Interviewer: What is the target, and where is the binder meant to sit?

Designer: It is molybdenum cofactor guanylyltransferase from Sphingomonadales, or possibly one domain of it. The binder, a nanobody, is modelled against a patch of loops bordered by helices and a short stretch of strand. None of these binders has been made or assayed, so structures and outcomes alike are predictions.

Interviewer: The target sequence is: MTGPSPRILGAILAGGQSSRFGADKALALLGGKTLLDHVAASLAPQVDALAVVGRAYADINSIADVPRPGLGPLGALAGALRYAVEGGFGAVLSVPCDAPVLPGDLRRILSGDGAAYLRDLPVIGWWPAMLARPLARWLDDDNPRSVRRWADTVGARAIAVDRLPPNINTPADLAALGG

The starting nanobody is: QVQLVESGGGLVQPGGSLRLSCVASGFRGGRFRFNDFGWFRQAPGKEREGLSRINPDGRVYTSYSDSVKGRFTISRDNAKNTVYLQMNSLKPEDTAVYYCARIRYFGSPRGEYSYWGQGTQVTVSS

Modelled complex:
Amino acid sequence: MTGPSPRILGAILAGGQSSRFGADKALALLGGKTLLDHVAASLAPQVDALAVVGRAYADINSIADVPRPGLGPLGALAGALRYAVEGGFGAVLSVPCDAPVLPGDLRRILSGDGAAYLRDLPVIGWWPAMLARPLARWLDDDNPRSVRRWADTVGARAIAVDRLPPNINTPADLAALGG
Amino acid sequence: QVQLVESGGGLVQPGGSLRLSCVASGFRGGRFRFNDFGWFRQAPGKEREGLSRINPDGRVYTSYSDSVKGRFTISRDNAKNTVYLQMNSLKPEDTAVYYCARIRYFGSPRGEYSYWGQGTQVTVSS
């Protein structure tokens, strides 16, 4: 129906640290690899390029938050969207850094002309690159830093799924997955 | 350990062409293709100058020097873990050591680069 699909950027939102974990959760090991490495492996087949946002991470393209660190997932998403505009990507597919096993069909269920996100895990979402300026404005205007609230202002679709990917929030969660 | 090695430099006459290569090793799991790279040069007594930058999808950022506009083209081959700089219509002013580097943290106020190579000398002289 349409021409060639837009090129999409997979963005792993990795700007925070979890105090419940006692250390940097994104670098916790599961089967000898970091959670970030697991997320990257799960997301890479679904995207045209891949980046870690909110921290420098060795040998994966790394992107700073916009306009500055400390603004939560929206700051990371803003950084990814700015990079996507500059790099000629049509959309960002965002995921958290603490979900080492992602569904393989995120692009299929979320893609479209407008933004979309998983209703019960809004940091997993599809964000057209043209949203870079609206998001930057939202952050400049001292608005709430909730992904869900911002997504509503841009008419994003909230998509329900049967099962959410498991998150790693505690060392017990990591052990339950075999780590 | 990631390493970048430049090659393809040498002596060339004005108006000539050279193709520089930057071969990467040590990227885990084919992750070379997930990185931005840039070419730089440094003439004797001058500061290092950014020339051009390329993203994972092969898009080129056009923010660099007017002095090389239209003459130098950056490209990449992800299957060979290599970044190229095609230099045409060379001038004596292009004489410098040429370096490639990985962009470590895109969008940082200071711009960070890592894995600098040792460089390759290009000399343009009659």

Numbering runs sequentially along each chain, with no antibody scheme. In the binder's CDR1, Arg33 only grazes target Ala44 and Asp48. Would mutating arginine 33 to histidine give me a better binder?

Designer: No, it is predicted to be far worse. The mutant has no reliable placement on the target, and arginine's faint contacts don't explain so large a loss.

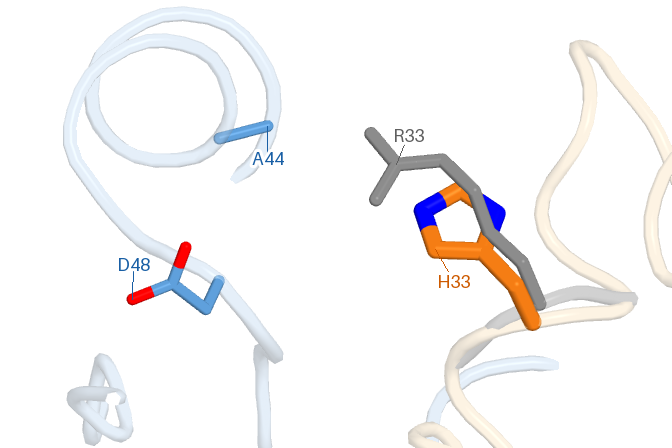
Arginine 33 to histidine is overlaid on the earlier pose, with the old side chain gray, the new one orange, and target Ala44 and Asp48 blue. Each close-up shows one of several predicted models, with close polar atoms joined by dashes; the text follows the consensus of the predictions, so the two can differ.

Interviewer: Arg102 in CDR3 brushes the target loop from Tyr57 to Ile60. How does arginine 102 to serine affect the bound state?

Designer: The modelled complex is greatly destabilised, with no trustworthy pose. Serine may be too short to reach that loop.

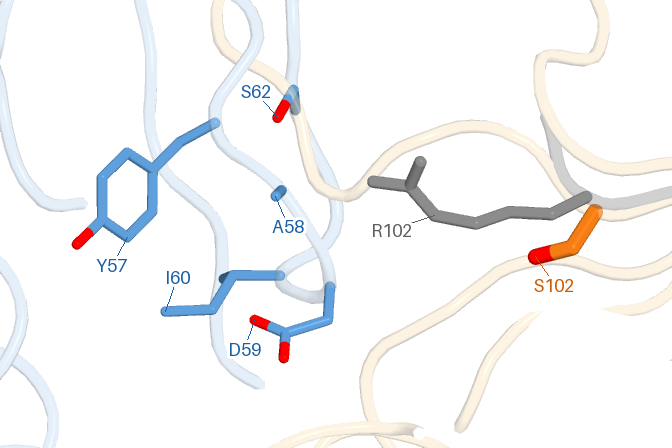
Arginine 102 to serine is overlaid on the earlier pose beside target Tyr57 to Ile60.

Interviewer: Tyr105 in CDR3 hydrogen-bonds to the backbone of target Arg55 and rests against Arg55, Ala56, Ser62, Ile63 and Ala64. A colleague thinks tyrosine 105 to isoleucine weakens binding. Do you agree?

Designer: No, predicted binding is far stronger, and this mutant becomes the working design. Isoleucine gives up Arg55 but keeps the other contacts. A compact, branched hydrocarbon probably fits this largely nonpolar patch better than a long ring with a polar tip.

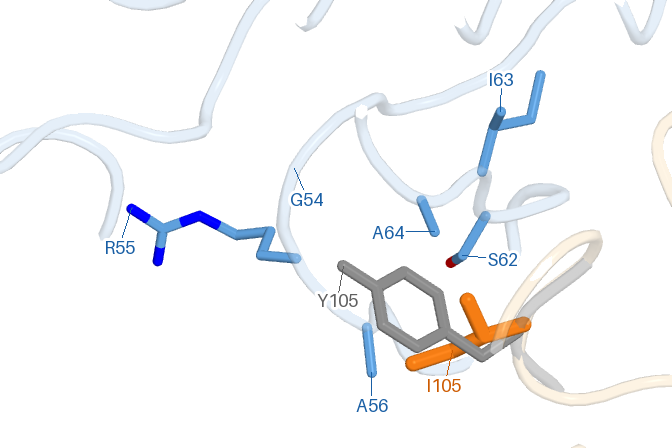
Tyrosine 105 to isoleucine is shown with target Arg55, Ala56 and Ser62 to Ala64.

Interviewer: In this design, binder Arg102 hydrogen-bonds to the backbone of target Tyr57, Ala58 and Ile60. After arginine 102 to aspartate, how does binding compare?

Designer: It is predicted to be worse. Aspartate makes no lasting contact, and although some contacts appear elsewhere, binder Phe34 and Tyr115 lose hydrogen bonds. A short carboxylate cannot donate hydrogen bonds to backbone carbonyls as arginine does, which likely contributes.

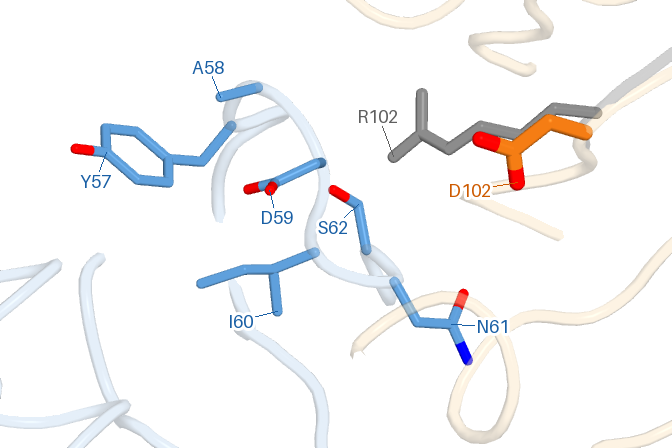
Arginine 102 to aspartate is shown with target Tyr57 to Ser62.

Interviewer: Asp36 in CDR1 hydrogen-bonds to target Asn61 and Tyr83, and leans on that tyrosine. Would ordering aspartate 36 to isoleucine get me a better binder?

Designer: No, expect a far worse one, with no dependable docking position. Isoleucine cannot accept those hydrogen bonds, so it may leave the target's polar groups without a partner.

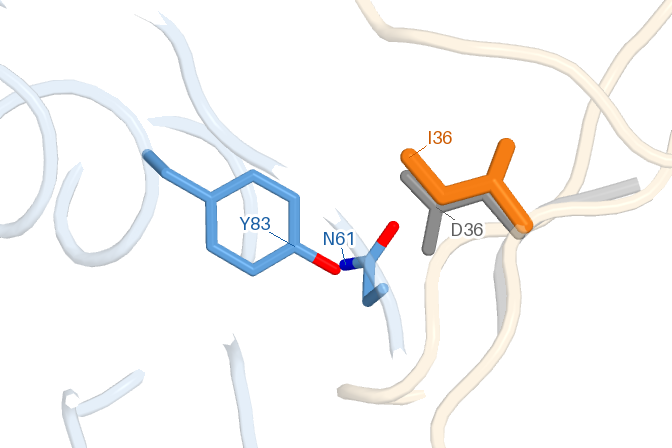
Aspartate 36 to isoleucine is overlaid on the earlier pose beside target Asn61 and Tyr83.

Interviewer: Arg31 in CDR1 forms salt bridges with target Asp37 and Asp59 and lies against Asp59 and Ile60. What does arginine 31 to histidine do to the bound state?

Designer: It is predicted to destabilise it. Histidine keeps the packing and hydrogen-bonds to Asp59, but the salt bridges go, as do some CDR3 bonds to the target backbone. A shorter, mostly neutral side chain seems a poor match for these acids.

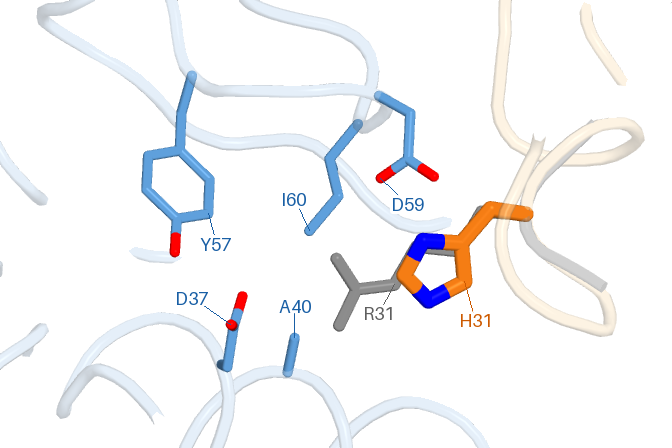
Arginine 31 to histidine is shown with target Asp37, Asp59 and Ile60.

Interviewer: Phe34 in CDR1 nestles against target Ala44, Ala49 and Leu50, and its backbone bonds to that of Asn61. My colleague expects phenylalanine 34 to leucine to bind more poorly. Is that so?

Designer: Yes, far more poorly, by prediction. Leucine retains Leu50 and the backbone bond but loses both alanines, and new packing by binder Tyr61 doesn't compensate. The broad ring is probably needed to cover this hydrophobic patch.

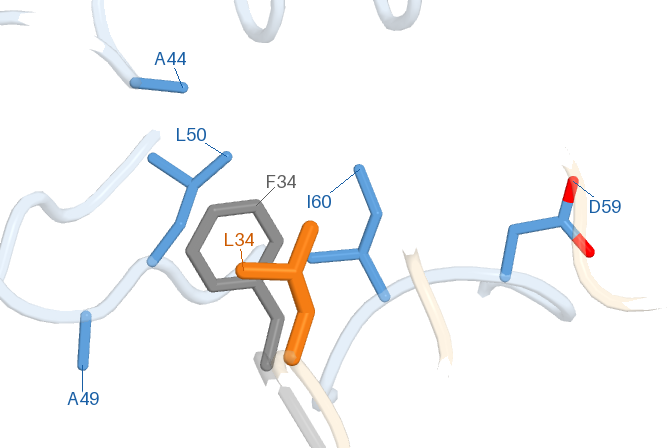
Phenylalanine 34 to leucine is shown with target Ala44, Ala49 and Leu50.

Interviewer: Phe27, also in CDR1, lies against target Asp59. Following phenylalanine 27 to leucine, how does the mutant compare with the working design?

Designer: Its computed binding is far worse. Leucine still touches Asp59, and binder Arg28 now presses there too, while binder Tyr115 loses its bond to target Ala58. The ring may help shape CDR1, but the contacts hardly explain the size of the drop.

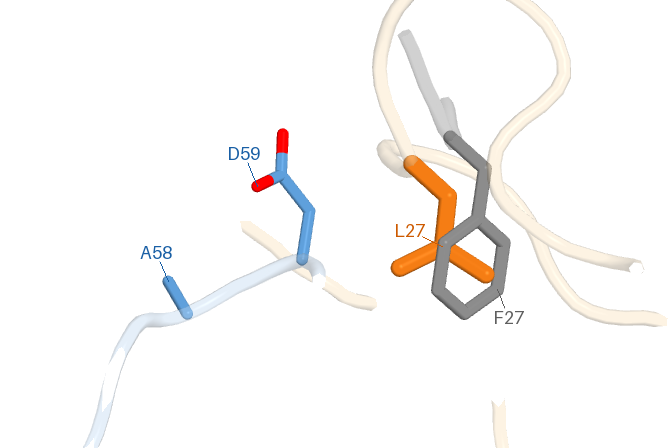
Phenylalanine 27 to leucine is shown with target Ala58 and Asp59.

Interviewer: Tyr115 in CDR3 touches target Ala58 and hydrogen-bonds to its backbone. Would tyrosine 115 to leucine give me a better binder?

Designer: No, a worse one is predicted. Leucine has no stable contact with the target, and some CDR1 contacts shift. It presumably lacks both the reach and the hydroxyl for that backbone bond.

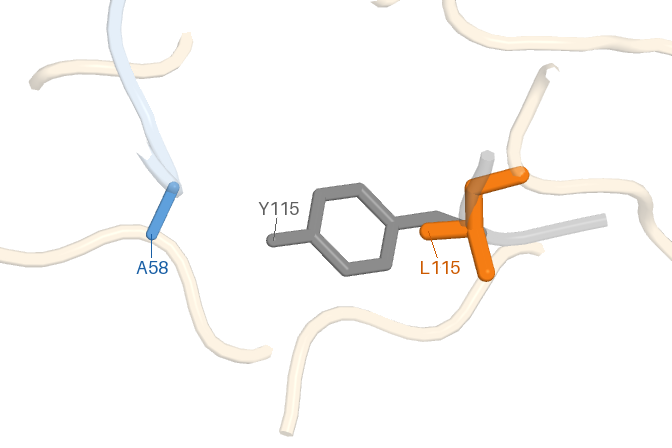
Tyrosine 115 to leucine is shown with target Ala58.

Interviewer: Back at binder Arg102, with its bonds to the target loop's backbone, how would you characterise the effect of arginine 102 to threonine on the complex?

Designer: It is strongly destabilising in the prediction, and no convincing pose emerges. Threonine can donate a hydrogen bond, but probably not across the distance arginine spans.

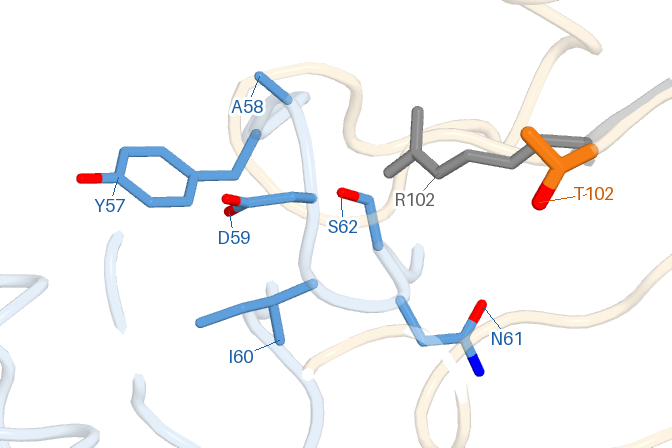
Arginine 102 to threonine is overlaid on the earlier pose beside target Tyr57 to Ser62.

Interviewer: Arginine 102 to tyrosine puts a larger residue where those same bonds form. Is my colleague justified in expecting poorer binding?

Designer: Yes, predicted binding is far poorer, again without a reliable pose. Size alone seems insufficient, since a rigid ring with one hydroxyl cannot mimic a flexible chain ending in several donors.

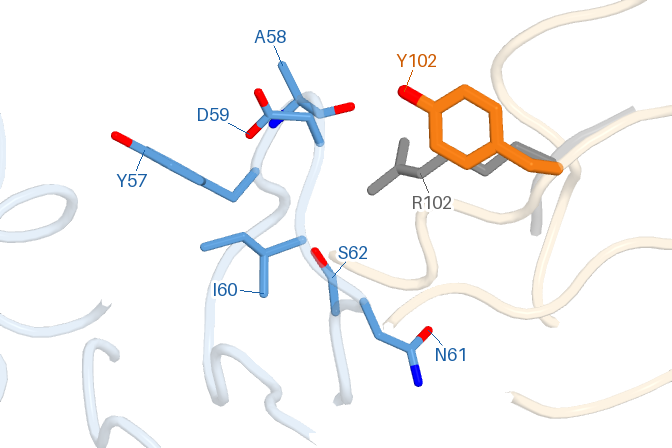
Arginine 102 to tyrosine is overlaid on the earlier pose beside target Tyr57 to Ser62.

Interviewer: Tyrosine 115 to glutamate replaces the binder side chain that bonds to target Ala58. How does that compare with the working design?

Designer: It is expected to bind worse. Glutamate finds no steady partner, and binder Arg102 loses its bonds to target Tyr57 and Ile60. Like leucine, glutamate has no side-chain donor, which suggests that polarity alone cannot replace tyrosine.

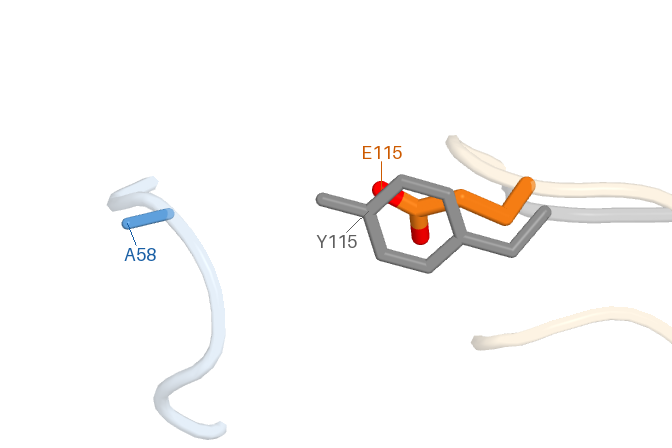
Tyrosine 115 to glutamate is shown with target Ala58.

Interviewer: Binder Phe34 covers target Ala44, Ala49 and Leu50. Would ordering phenylalanine 34 to valine improve on what I have?

Designer: No, the prediction is far worse, and the mutant cannot be placed with confidence. Valine is smaller even than leucine, consistent with this patch needing a large hydrophobic surface.

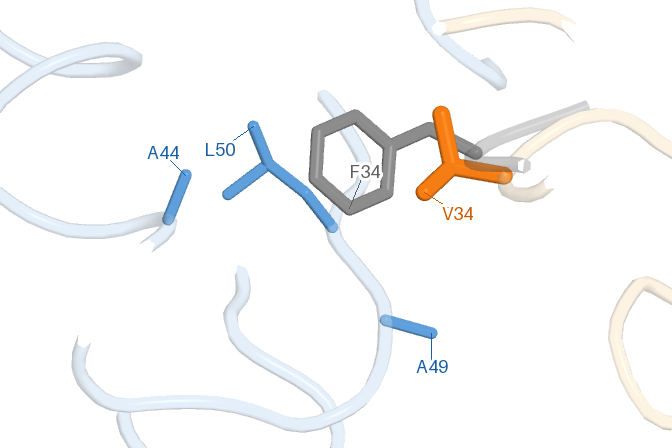
Phenylalanine 34 to valine is overlaid on the earlier pose beside target Ala44, Ala49 and Leu50.

Interviewer: What happens to the bound state with arginine 102 to valine, replacing the binder's link to target Tyr57, Ala58 and Ile60?

Designer: It is greatly destabilised in the model. Valine makes no persistent contact, binder Ile105 slips off target Ser62, and binder Tyr115 loses its hydrogen bond, despite gains elsewhere. Every replacement here lacks arginine's long reach with multiple donors. That may matter more than charge alone, since aspartate suffers the milder loss.

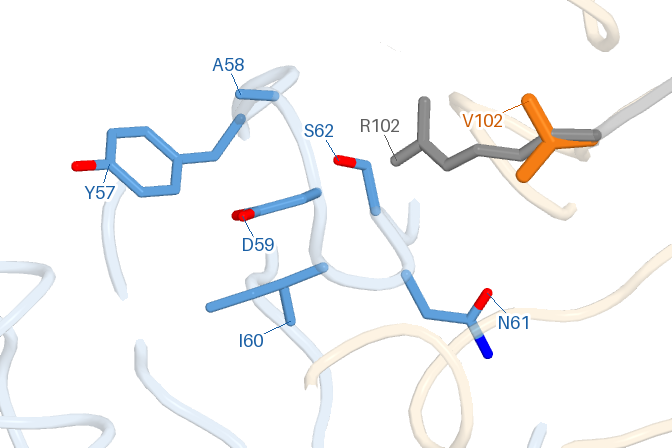
Arginine 102 to valine is shown with target Tyr57 to Ser62.

Interviewer: Asp57 in the binder's CDR2 sits against target Arg7 and Phe89, forming a salt bridge with the arginine. My colleague thinks aspartate 57 to asparagine binds more poorly. What is your view?

Designer: It is predicted to bind more strongly, and it becomes the working design. Asparagine keeps the packing, trades the salt bridge for a hydrogen bond to Arg7, and adds one to the backbone of target Gly87, though binder Phe34 loses its backbone bond. An amide both donates and accepts, which may suit this spot better than a charge.

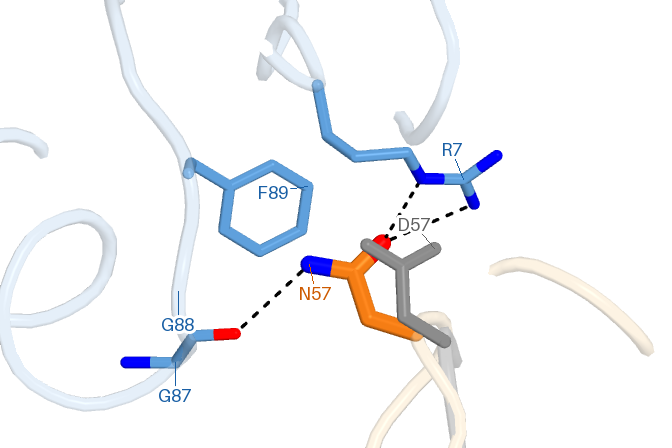
Aspartate 57 to asparagine is shown with target Arg7, Gly87 and Phe89.

Interviewer: Nearby, binder Arg59 hydrogen-bonds to the backbone of target Glu86 and touches Gly87. After arginine 59 to glutamine, how does binding compare?

Designer: Predicted binding is comparable, so the working design keeps arginine. Glutamine holds the Gly87 contact without the bond to Glu86, suggesting that this bond adds little.

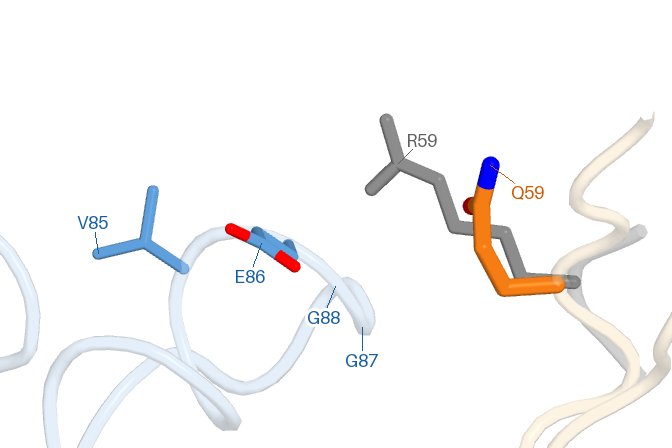
Arginine 59 to glutamine is shown with target Glu86 and Gly87.

Interviewer: Binder Arg31 pairs with target Asp37 and Asp59 and touches Ile60. Would arginine 31 to lysine give me a better binder?

Designer: No, a far worse one is predicted. Lysine keeps the same salt bridges and packing, so the contacts don't explain it. Together with histidine, it hints that arginine's flat, forked tip matters beyond its charge.

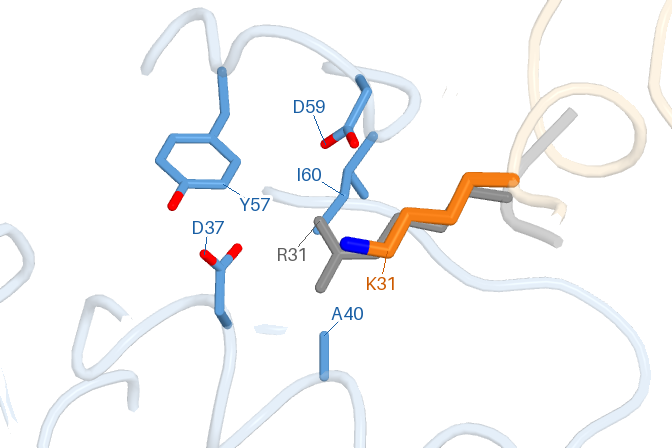
Arginine 31 to lysine is shown with target Asp37, Asp59 and Ile60.

Interviewer: Which design comes out best overall?

Designer: The one carrying tyrosine 105 to isoleucine and aspartate 57 to asparagine. It is predicted to bind far better than the start, with a confidently modelled interface.

Its sequence is: QVQLVESGGGLVQPGGSLRLSCVASGFRGGRFRFNDFGWFRQAPGKEREGLSRINPNGRVYTSYSDSVKGRFTISRDNAKNTVYLQMNSLKPEDTAVYYCARIRIFGSPRGEYSYWGQGTQVTVSS

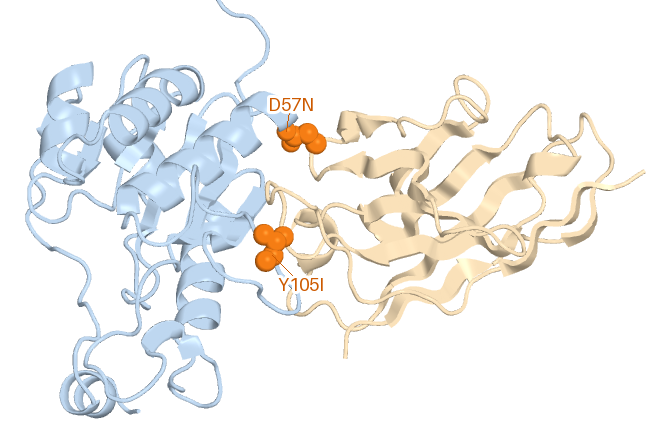
The final complex is shown with the target pale blue, the binder pale orange, and the changed side chains, Asn57 and Ile105, as orange spheres.

Interviewer: So what does this target want from a binder?

Designer: The predictions favor a binder that grips the target loop from Ala56 to Ala64, largely through its backbone. In CDR3, that means long hydrogen-bond donors at Arg102 and Tyr115, and a compact hydrophobic residue at Ile105. Binder Phe106 adds backbone pairing with target Ser62 and Ala64, though no mutant probes it.

In CDR1, they favor Arg31 facing target Asp37 and Asp59, alongside the untested binder Arg28. They also favor an aromatic ring at Phe27, another at Phe34 to cover target Ala44, Ala49 and Leu50, and an acceptor at binder Asp36 for target Asn61 and Tyr83. In CDR2, a neutral amide at Asn57 suits target Arg7 and Gly87, while binder position 59 takes arginine or glutamine about equally well.

The predictions argue against shrinking those CDR1 rings, putting a hydrocarbon at position 36, or replacing Tyr115 or the binder's arginines at 31, 33 and 102. Even a swap that keeps the charge, or one at a residue that scarcely meets the target, can carry a large predicted cost.